The target was dephospho-CoA kinase from Kandleria.

Target sequence: MTKVIGLTGGIATGKSTVSSYLKKKGYFIIDADMIAHDALMKGKKPYELVCAHFPTVVEEGEINRRALGKIVFHDQKEKDILESYVLPYVREEIEKEIEKHEEVILDVPLLFEKQYDILCDFIIVVSCSYEIQLKRLMERNQFSKEEAHARIMSQMSLAEKEKRADYIIHNDGNLEELYKQVDDVIREVKHAF

Starting binder sequence: QMTEEEIEREERREEIRSDYRQAFLEFLYNFGSGANSPKSKELARWFEKLADLYEEVEAEEAQ

Here is the predicted structure of the unmutated complex.
């Protein structure tokens, strides 16, 4: 049975920094965001389905994601179709990757919201203060304070995610402090198996 | 040279890529809203902002 360690976080909490660090330490990361993003690349089954159904979004053999977004953000039927192409592929790829390994880090944004937690033996939540989330969105992503607030509130609260987590990493300080917490948490997780 | 500042800049770029990919995935997961809902309209706006920044990061790295 594969040991599955879930990794999730909230908007602008720095989950990707933790994931990158674990990858450098030699852990195998199943990155759900990347799988979904790459599903629309040439050679993947969803790519072929999208090109057949949405030919106007294809430019020089590549899917223009903005053009695709303009269709599906405003048309429920087209949104449902795109979901039917992409979401089953993402789930199947995750399950196949899990079977290939003895231990994986399953990195899923919205891990709780989309019930990927049922695949996990332990769950790590990357958290930080609301003030840090705001600062990151405003400085990094060029959001107004009001937009950053709305973005943060668009998901399950960090407090709720923390309640469901087995372990919490607090990304409120510098990188050295973050990496030390990651090392400590992973050690605890591996001993808990 | 990978100074502390260069490491932080690379982490910032990776966070920008992550934000963009996550916004698209959130849309696909249909967060209790259909097309043209208030939430879907917010996601569309955020997606455009995040896509602009993602494209800047990708263009910068290609140089």
């Amino acid at each position: 049975m594969t040991k599955v360690i879930g990794l999730t976080g909230g908007i602008a909490t720095g989950k990707s920094t933790v994931s990158s660090y674990l990858k450098k330490k030699g852990y195998f990361i199943i990155d759900a965001d990347m799988i979904a993003h790459d599903a629309l690349m040439k050679g993947k089954k969803p790519y072929e389905l999208v090109c057949a159904h949405f030919p106007t979004v294809v430019e020089e053999g590549e899917i223009n994601r903005r053009a695709l977004g303009k269709i599906v953000f405003h048309d429920q039927k087209e949104k449902d179709i795109l979901e039917s192409y992409v979401l089953p592929y993402v789930r199947e790829e995750i399950e196949k990757e899990i079977e290939k390994h003895e231990e994986v880090i399953l990195d899923v944004p919205l891990l709780f919201e989309k019930q990927y937690d049922i695949l996990c033996d332990f769950i790590i939540v990357v958290s930080c203060s609301y003030e840090i989330q705001l600062k990151r969105l405003m400085e990094r992503n060029q959001f107004s304070k009001e937009e950053a607030h709305a973005r943060i509130m668009s998901q399950m609260s960090l407090a709720e995610k923390e309640k469901r987590a087995d372990y919490i990493i607090h990304n409120d300080g510098n990188l050295e402090e973050l990496y030390k917490q990651v090392d400590d948490v992973i050690r605890e997780v591996k001993h808990a198996f | 040279q990978m100074t502390e500042e260069e490491i932080e800049r690379e982490e910032r770029r990776e966070e920008i890529r992550s934000d963009y990919r996550q916004a698209f995935l959130e849309f696909l997961y249909n967060f209790g809203s259909g097309a043209n809902s208030p939430k879907s309209k917010e996601l569309a706006r955020w997606f455009e902002k995040l896509a602009d920044l993602y494209e800047e990061v990708e263009a910068e790295e290609a140089q």

All structures and outcomes here were computed, so each verdict reflects a prediction about the interface and not a laboratory measurement.

## Round 1: E14D and S33M

The E14D/S33M variant was predicted to bind about as strongly as the parent sequence, the best design so far. In the binder's first helix, either acid at position 14 only grazed target S16 and S20. In its loop, M33 brushed target Q76 as well as K79, which serine had already reached. Elsewhere, binder L43 met target F73, while binder N30 and K39 lost contacts. Both mutated sites seemed peripheral, and neither change was kept.

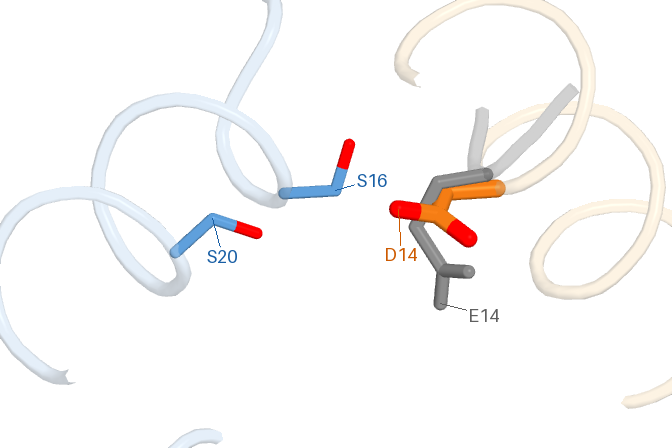
E14D is shown beside target S16 and S20, with the old side chain gray, the new one orange and target residues blue. In every panel, a dashed line is a polar contact in that particular model; the text goes by what most predictions agree on, which may be fewer bonds.

## Round 2: E11I

The E11I variant was a stronger predicted binder than the parent sequence. Glutamate at this first-helix position had hydrogen-bonded to target T17, whereas isoleucine rested against T17 and L175. A branched hydrocarbon probably suited the threonine methyl group and the leucine better than a charge did. E11I was carried forward.

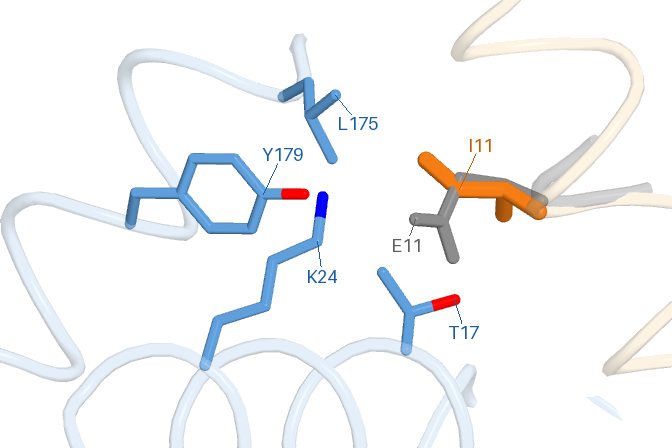
E11I is shown with target T17, K24, L175 and Y179.

## Round 3: F47W

The F47W mutation boosted predicted affinity. Phenylalanine in the binder's second helix had lain against target R65 and F73, and tryptophan kept both and added R66. Its broader ring plausibly covered more of the arginine side chains, which pair well with aromatic faces. F47W was kept, although binder loop residues F31 and N36 each lost a contact.

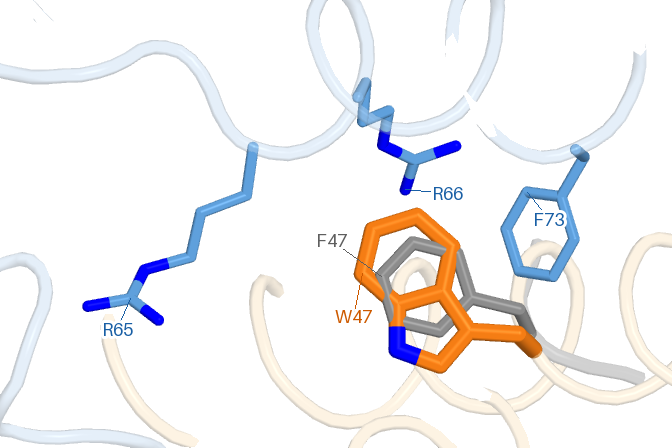
F47W is shown with target R65, R66 and F73.

## Round 4: A44G

In the model, the A44G variant bound about as strongly as the parent sequence. Alanine in the second helix had sat against target F73, which glycine hardly reached. Binder N36 also lost its backbone hydrogen bond to F73, and binder L50 left target F143. These losses apparently mattered little, but alanine stayed.

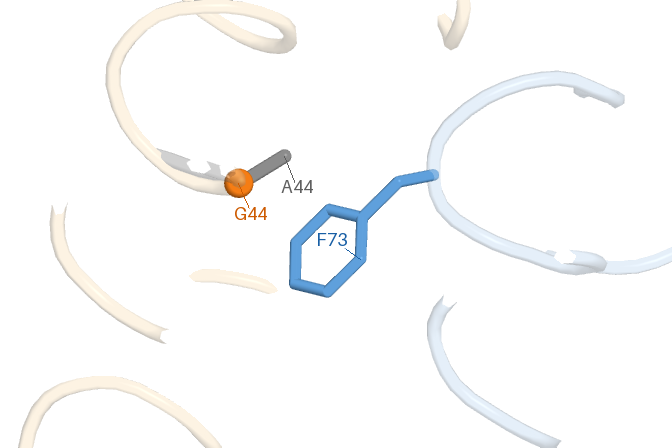
A44G is shown with target F73.

## Round 5: Y29E and E42L

The Y29E/E42L variant was essentially no different from the parent sequence in predicted binding. At the end of the first helix, E29 preserved tyrosine's contacts with target L87 and K114, including the backbone hydrogen bond to K114, but lost the hydrogen bond to target Y116. In the second helix, E42 had skimmed target A150, and leucine found no lasting partner. Binder N36 again lost its backbone bond to target F73. The pair was set aside.

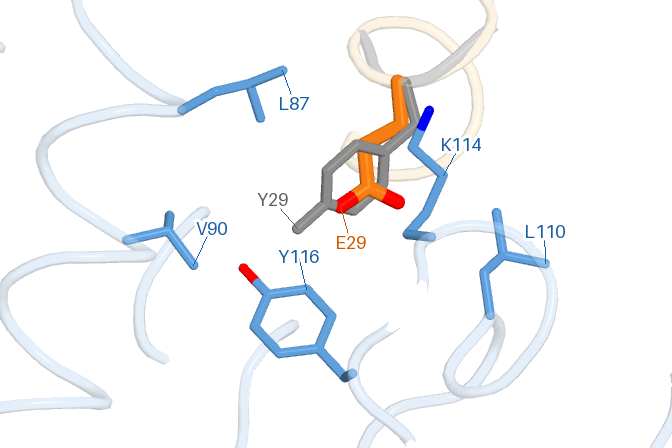
Y29E is shown with target L87, V90, L110, K114 and Y116.

## Round 6: Y29E and F31S

Together, Y29E and F31S raised predicted affinity. Binder E29 behaved as in round 5. In the loop, F31 had leaned on target E83, and serine hydrogen-bonded to it instead. Binder N30 gained a backbone hydrogen bond to target K79, while binder N36 lost its bond to target F73.

A hydroxyl is a more natural partner for a carboxylate than a phenyl ring is, which may explain the gain. F31S was never tested alone, however, so the credit belonged to the pair, and both were carried forward.

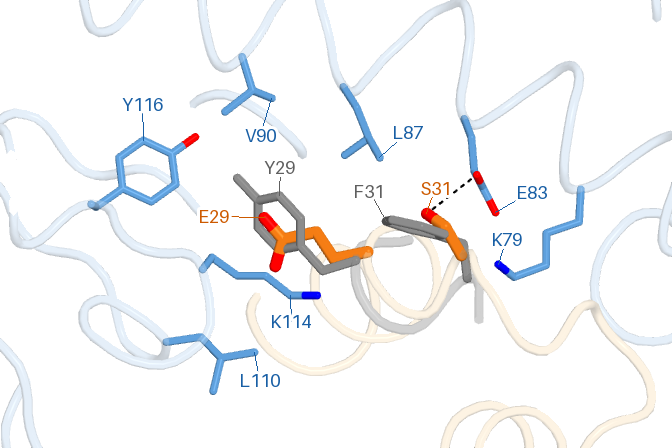
Y29E and F31S are shown with target K79, E83, L87, V90, L110, K114 and Y116.

## Round 7: L25M

The L25M variant was expected to bind about as well as the parent sequence. Leucine in the first helix had touched target A32, D33 and A36. Methionine gave up A32 and extended to target L87 and V90, seemingly trading one nonpolar fit for an equivalent one. Leucine was retained.

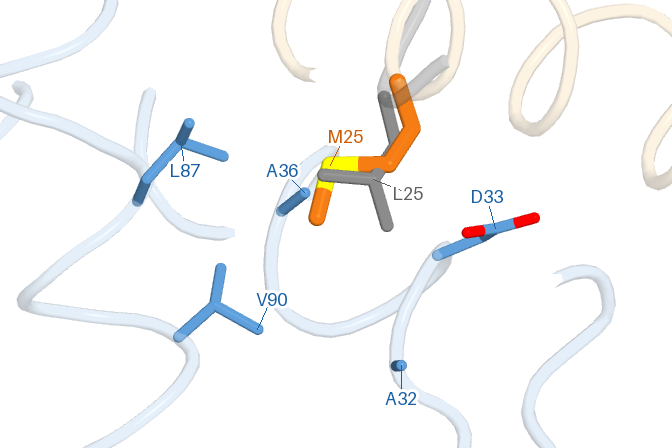
L25M is shown with target A32, D33, A36, L87 and V90.

## Round 8: Q22S and A44G

The Q22S/A44G variant matched the parent sequence in computed binding. In the first helix, glutamine's contact with target P109 gave way to a serine hydrogen bond with target D33. Binder G44 again drew back from target F73. The new bond may have offset the lost packing, or all these contacts may have been minor. Neither mutation was adopted.

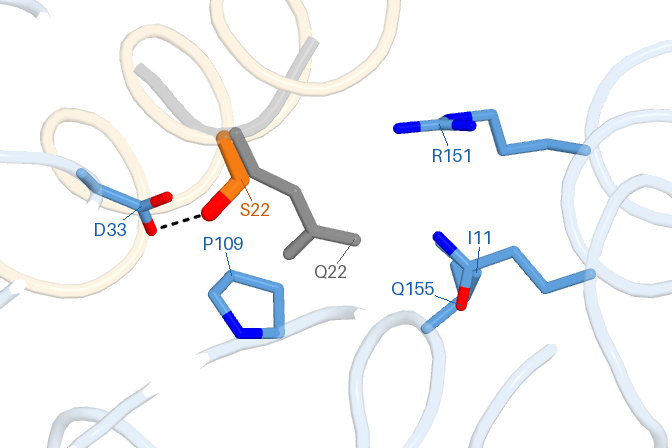
Q22S is shown with target I11, D33, P109, R151 and Q155.

## Round 9: L28A and S31A

The L28A and S31A mutations severely compromised predicted affinity. Leucine in the first helix had nestled among target L82, E83, V86 and L87, whereas alanine only brushed K79 and E83. In the loop, A31 lost serine's hydrogen bond to target E83 and made no consistent contact. Both vacating a largely hydrophobic patch and removing a polar bond could have been costly, and their shares could not be separated. Both were discarded.

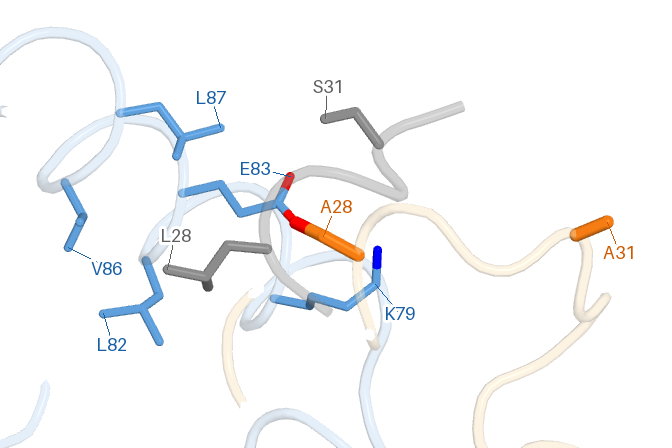
L28A and S31A are shown with target K79, L82, E83, V86 and L87.

## Round 10: E15Q and E48Q

The E15Q/E48Q variant was modelled as binding about as strongly as the parent sequence. In the first helix, E15 had hydrogen-bonded to target S16 and T17 and lain along R140. Glutamine bonded to T17 and R140 instead, still lying along the arginine. In the second helix, either residue at position 48 touched target F73. The two charges appeared dispensable, though the parent sequence stood.

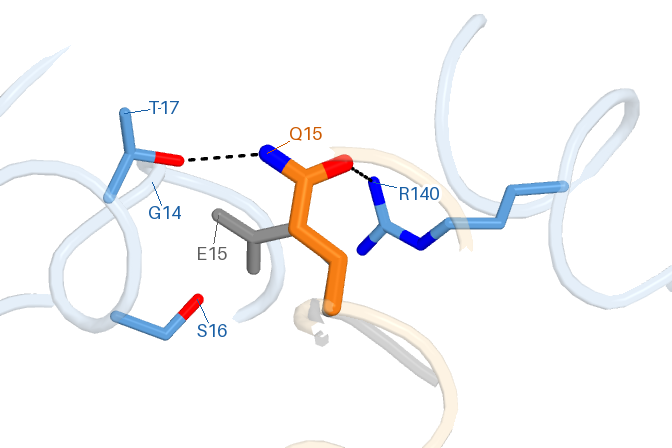
E15Q is shown with target G14, S16, T17 and R140.

## Round 11: A44G

Retested on the current parent sequence, A44G again made no real difference to predicted binding. Glycine loosened the contact with target F73, while binder L28 gained a backbone hydrogen bond to target K79. The alanine methyl group still seemed to contribute little, and the mutation was not kept.

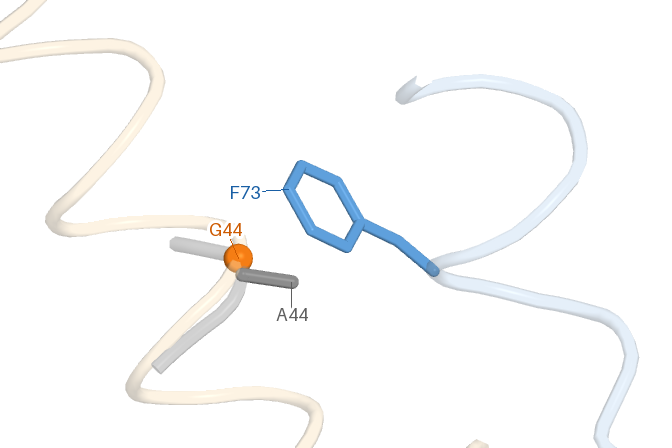
A44G is shown with target F73.

## Round 12: Q22S

On its own, Q22S spared predicted affinity. This time serine kept glutamine's contact with target P109 while also hydrogen-bonding to target D33. The added bond brought no clear benefit, perhaps because water serves that aspartate equally well. Glutamine remained.

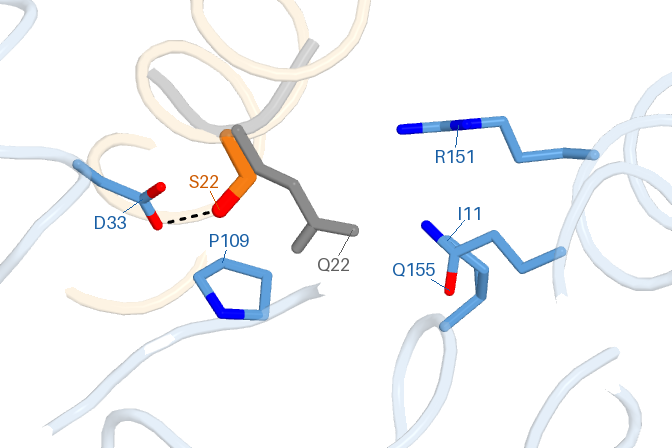
Q22S is shown with target I11, D33, P109, R151 and Q155.

## Round 13: F27D

The F27D variant was predicted to bind far less strongly than the parent sequence. Phenylalanine in the first helix had pressed against target V72, F73 and K79. Aspartate kept the backbone hydrogen bond to K79, but of that packing only F73 remained. A short, charged side chain was probably a poor cover for this greasy surface.

Binder R12, A35 and K39 also lost contacts. A new salt bridge from binder E15 to target R140, and a contact from binder L43 to target F73, did not compensate. F27 stayed.

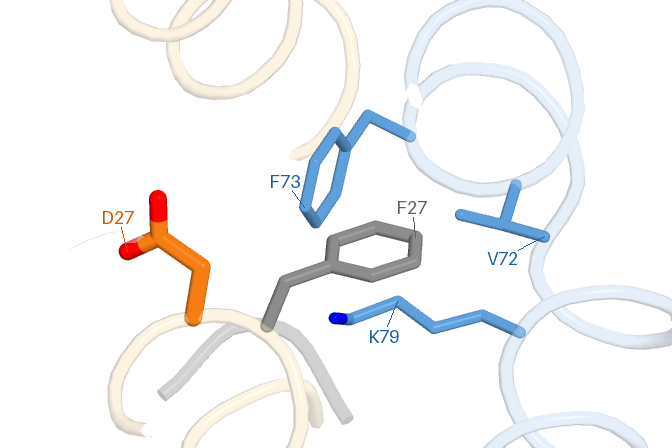
F27D is shown with target V72, F73 and K79.

## Round 14: A35G

The A35G variant was on a par with the parent sequence in computed binding. Alanine in the loop had touched target D75, Q76 and K79, whereas glycine made a backbone hydrogen bond to Q76. Binder L28 also gained a backbone bond to target K79. This polar edge seemed to accept either arrangement, and alanine was retained.

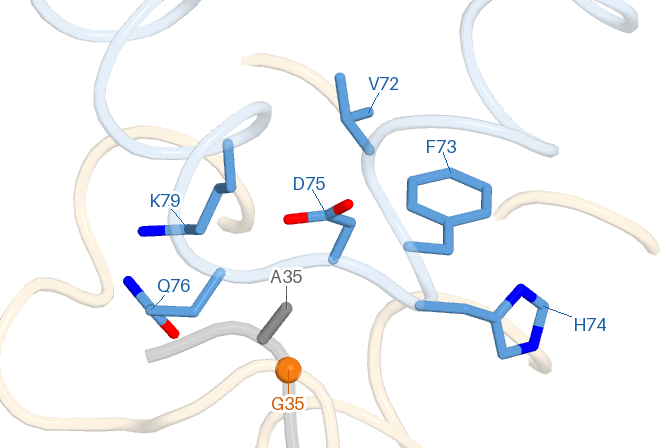
A35G is shown with target V72, F73, H74, D75, Q76 and K79.

## Round 15: E15L

The E15L mutation left predicted affinity about the same. Leucine gave up the hydrogen bonds to target S16 and T17 but still lay along target R140, and binder L50 lost contact with target F143. Together with round 10, this suggested that the polar tip of binder residue 15 was not essential. The mutation was not carried forward.

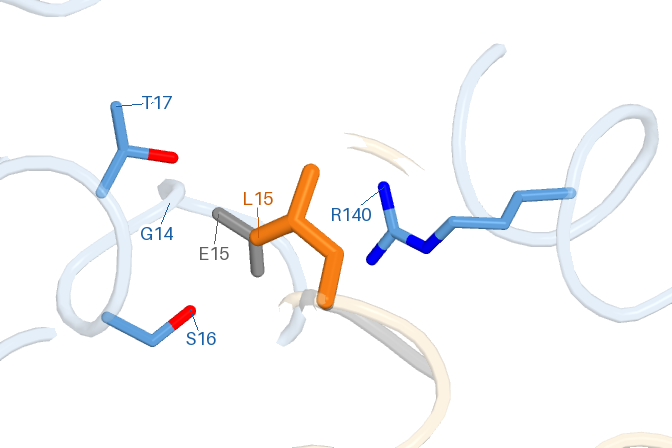
E15L is shown with target G14, S16, T17 and R140.

## Round 16: D19E

The D19E variant was expected to bind about as strongly as the parent sequence. Aspartate in the first helix had formed a salt bridge with target R140 and a hydrogen bond with N141. The longer glutamate kept only the latter, and binder L50 again left target F143. The contacts did not explain why these losses went unpenalized. Aspartate stayed.

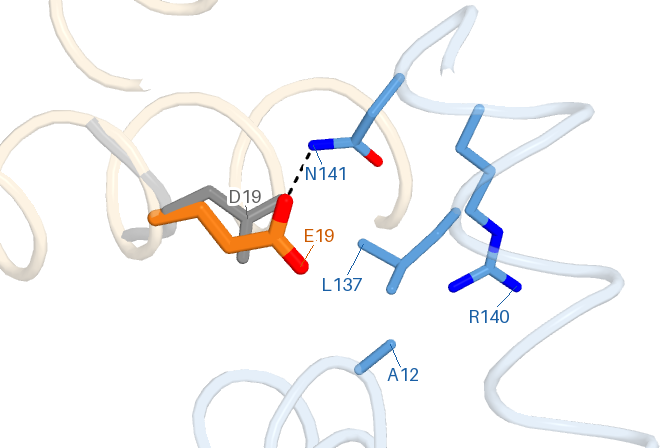
D19E is shown with target A12, L137, R140 and N141.

## Round 17: K49R

The K49R variant was no different from the parent sequence in predicted binding. In the second helix, arginine preserved lysine's salt bridge with target E147 and its hydrogen bond to the backbone of target Q142, losing only the contact with target F143. Either long cation apparently served, and lysine was kept.

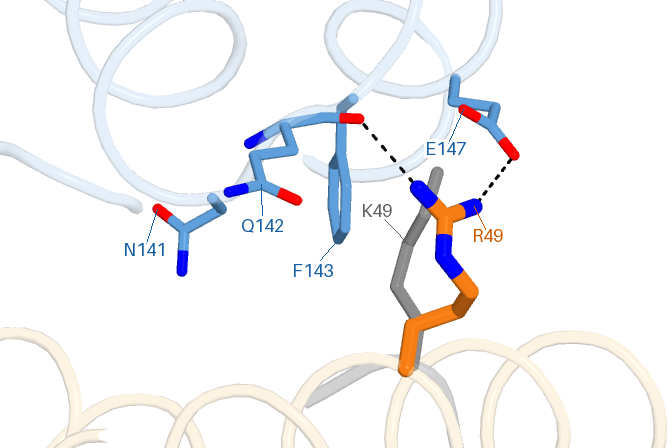
K49R is shown with target N141, Q142, F143 and E147.

## What the predictions favored

The best design came from round 6 and carried E11I, Y29E, F31S and F47W. It was predicted to bind far better than the starting design, with a confidently modelled interface.

Final binder sequence: QMTEEEIEREIRREEIRSDYRQAFLEFLENSGSGANSPKSKELARWWEKLADLYEEVEAEEAQ

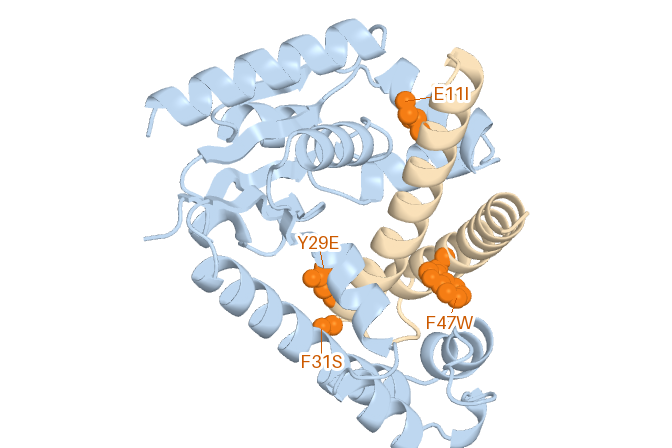
The final complex is shown with the target pale blue, the binder pale orange and the side chains that differ from the start as orange spheres.

The predictions favored hydrophobic coverage at several binder positions: an aromatic at 27 against target V72 and F73, tryptophan at 47 across target R65, R66 and F73, and isoleucine at 11 beside target L175. They also supported a bulky aliphatic at 28 against target L82, V86 and L87, and a small hydrogen-bond donor at 31 facing target E83, with glutamate at 29. The evidence for these last positions came only from paired mutations.

Binder W46 lay against target F143, A150, R151 and S154, and salt bridges joined binder E26 to target R151 and binder D52 and E55 to target R66, but none of these was tested. Binder positions 15, 19, 22, 25, 35, 44 and 49 tolerated the substitutions tried without predicted gain. The changes to avoid were a short acid at binder position 27 and the joint reduction of positions 28 and 31 to alanine.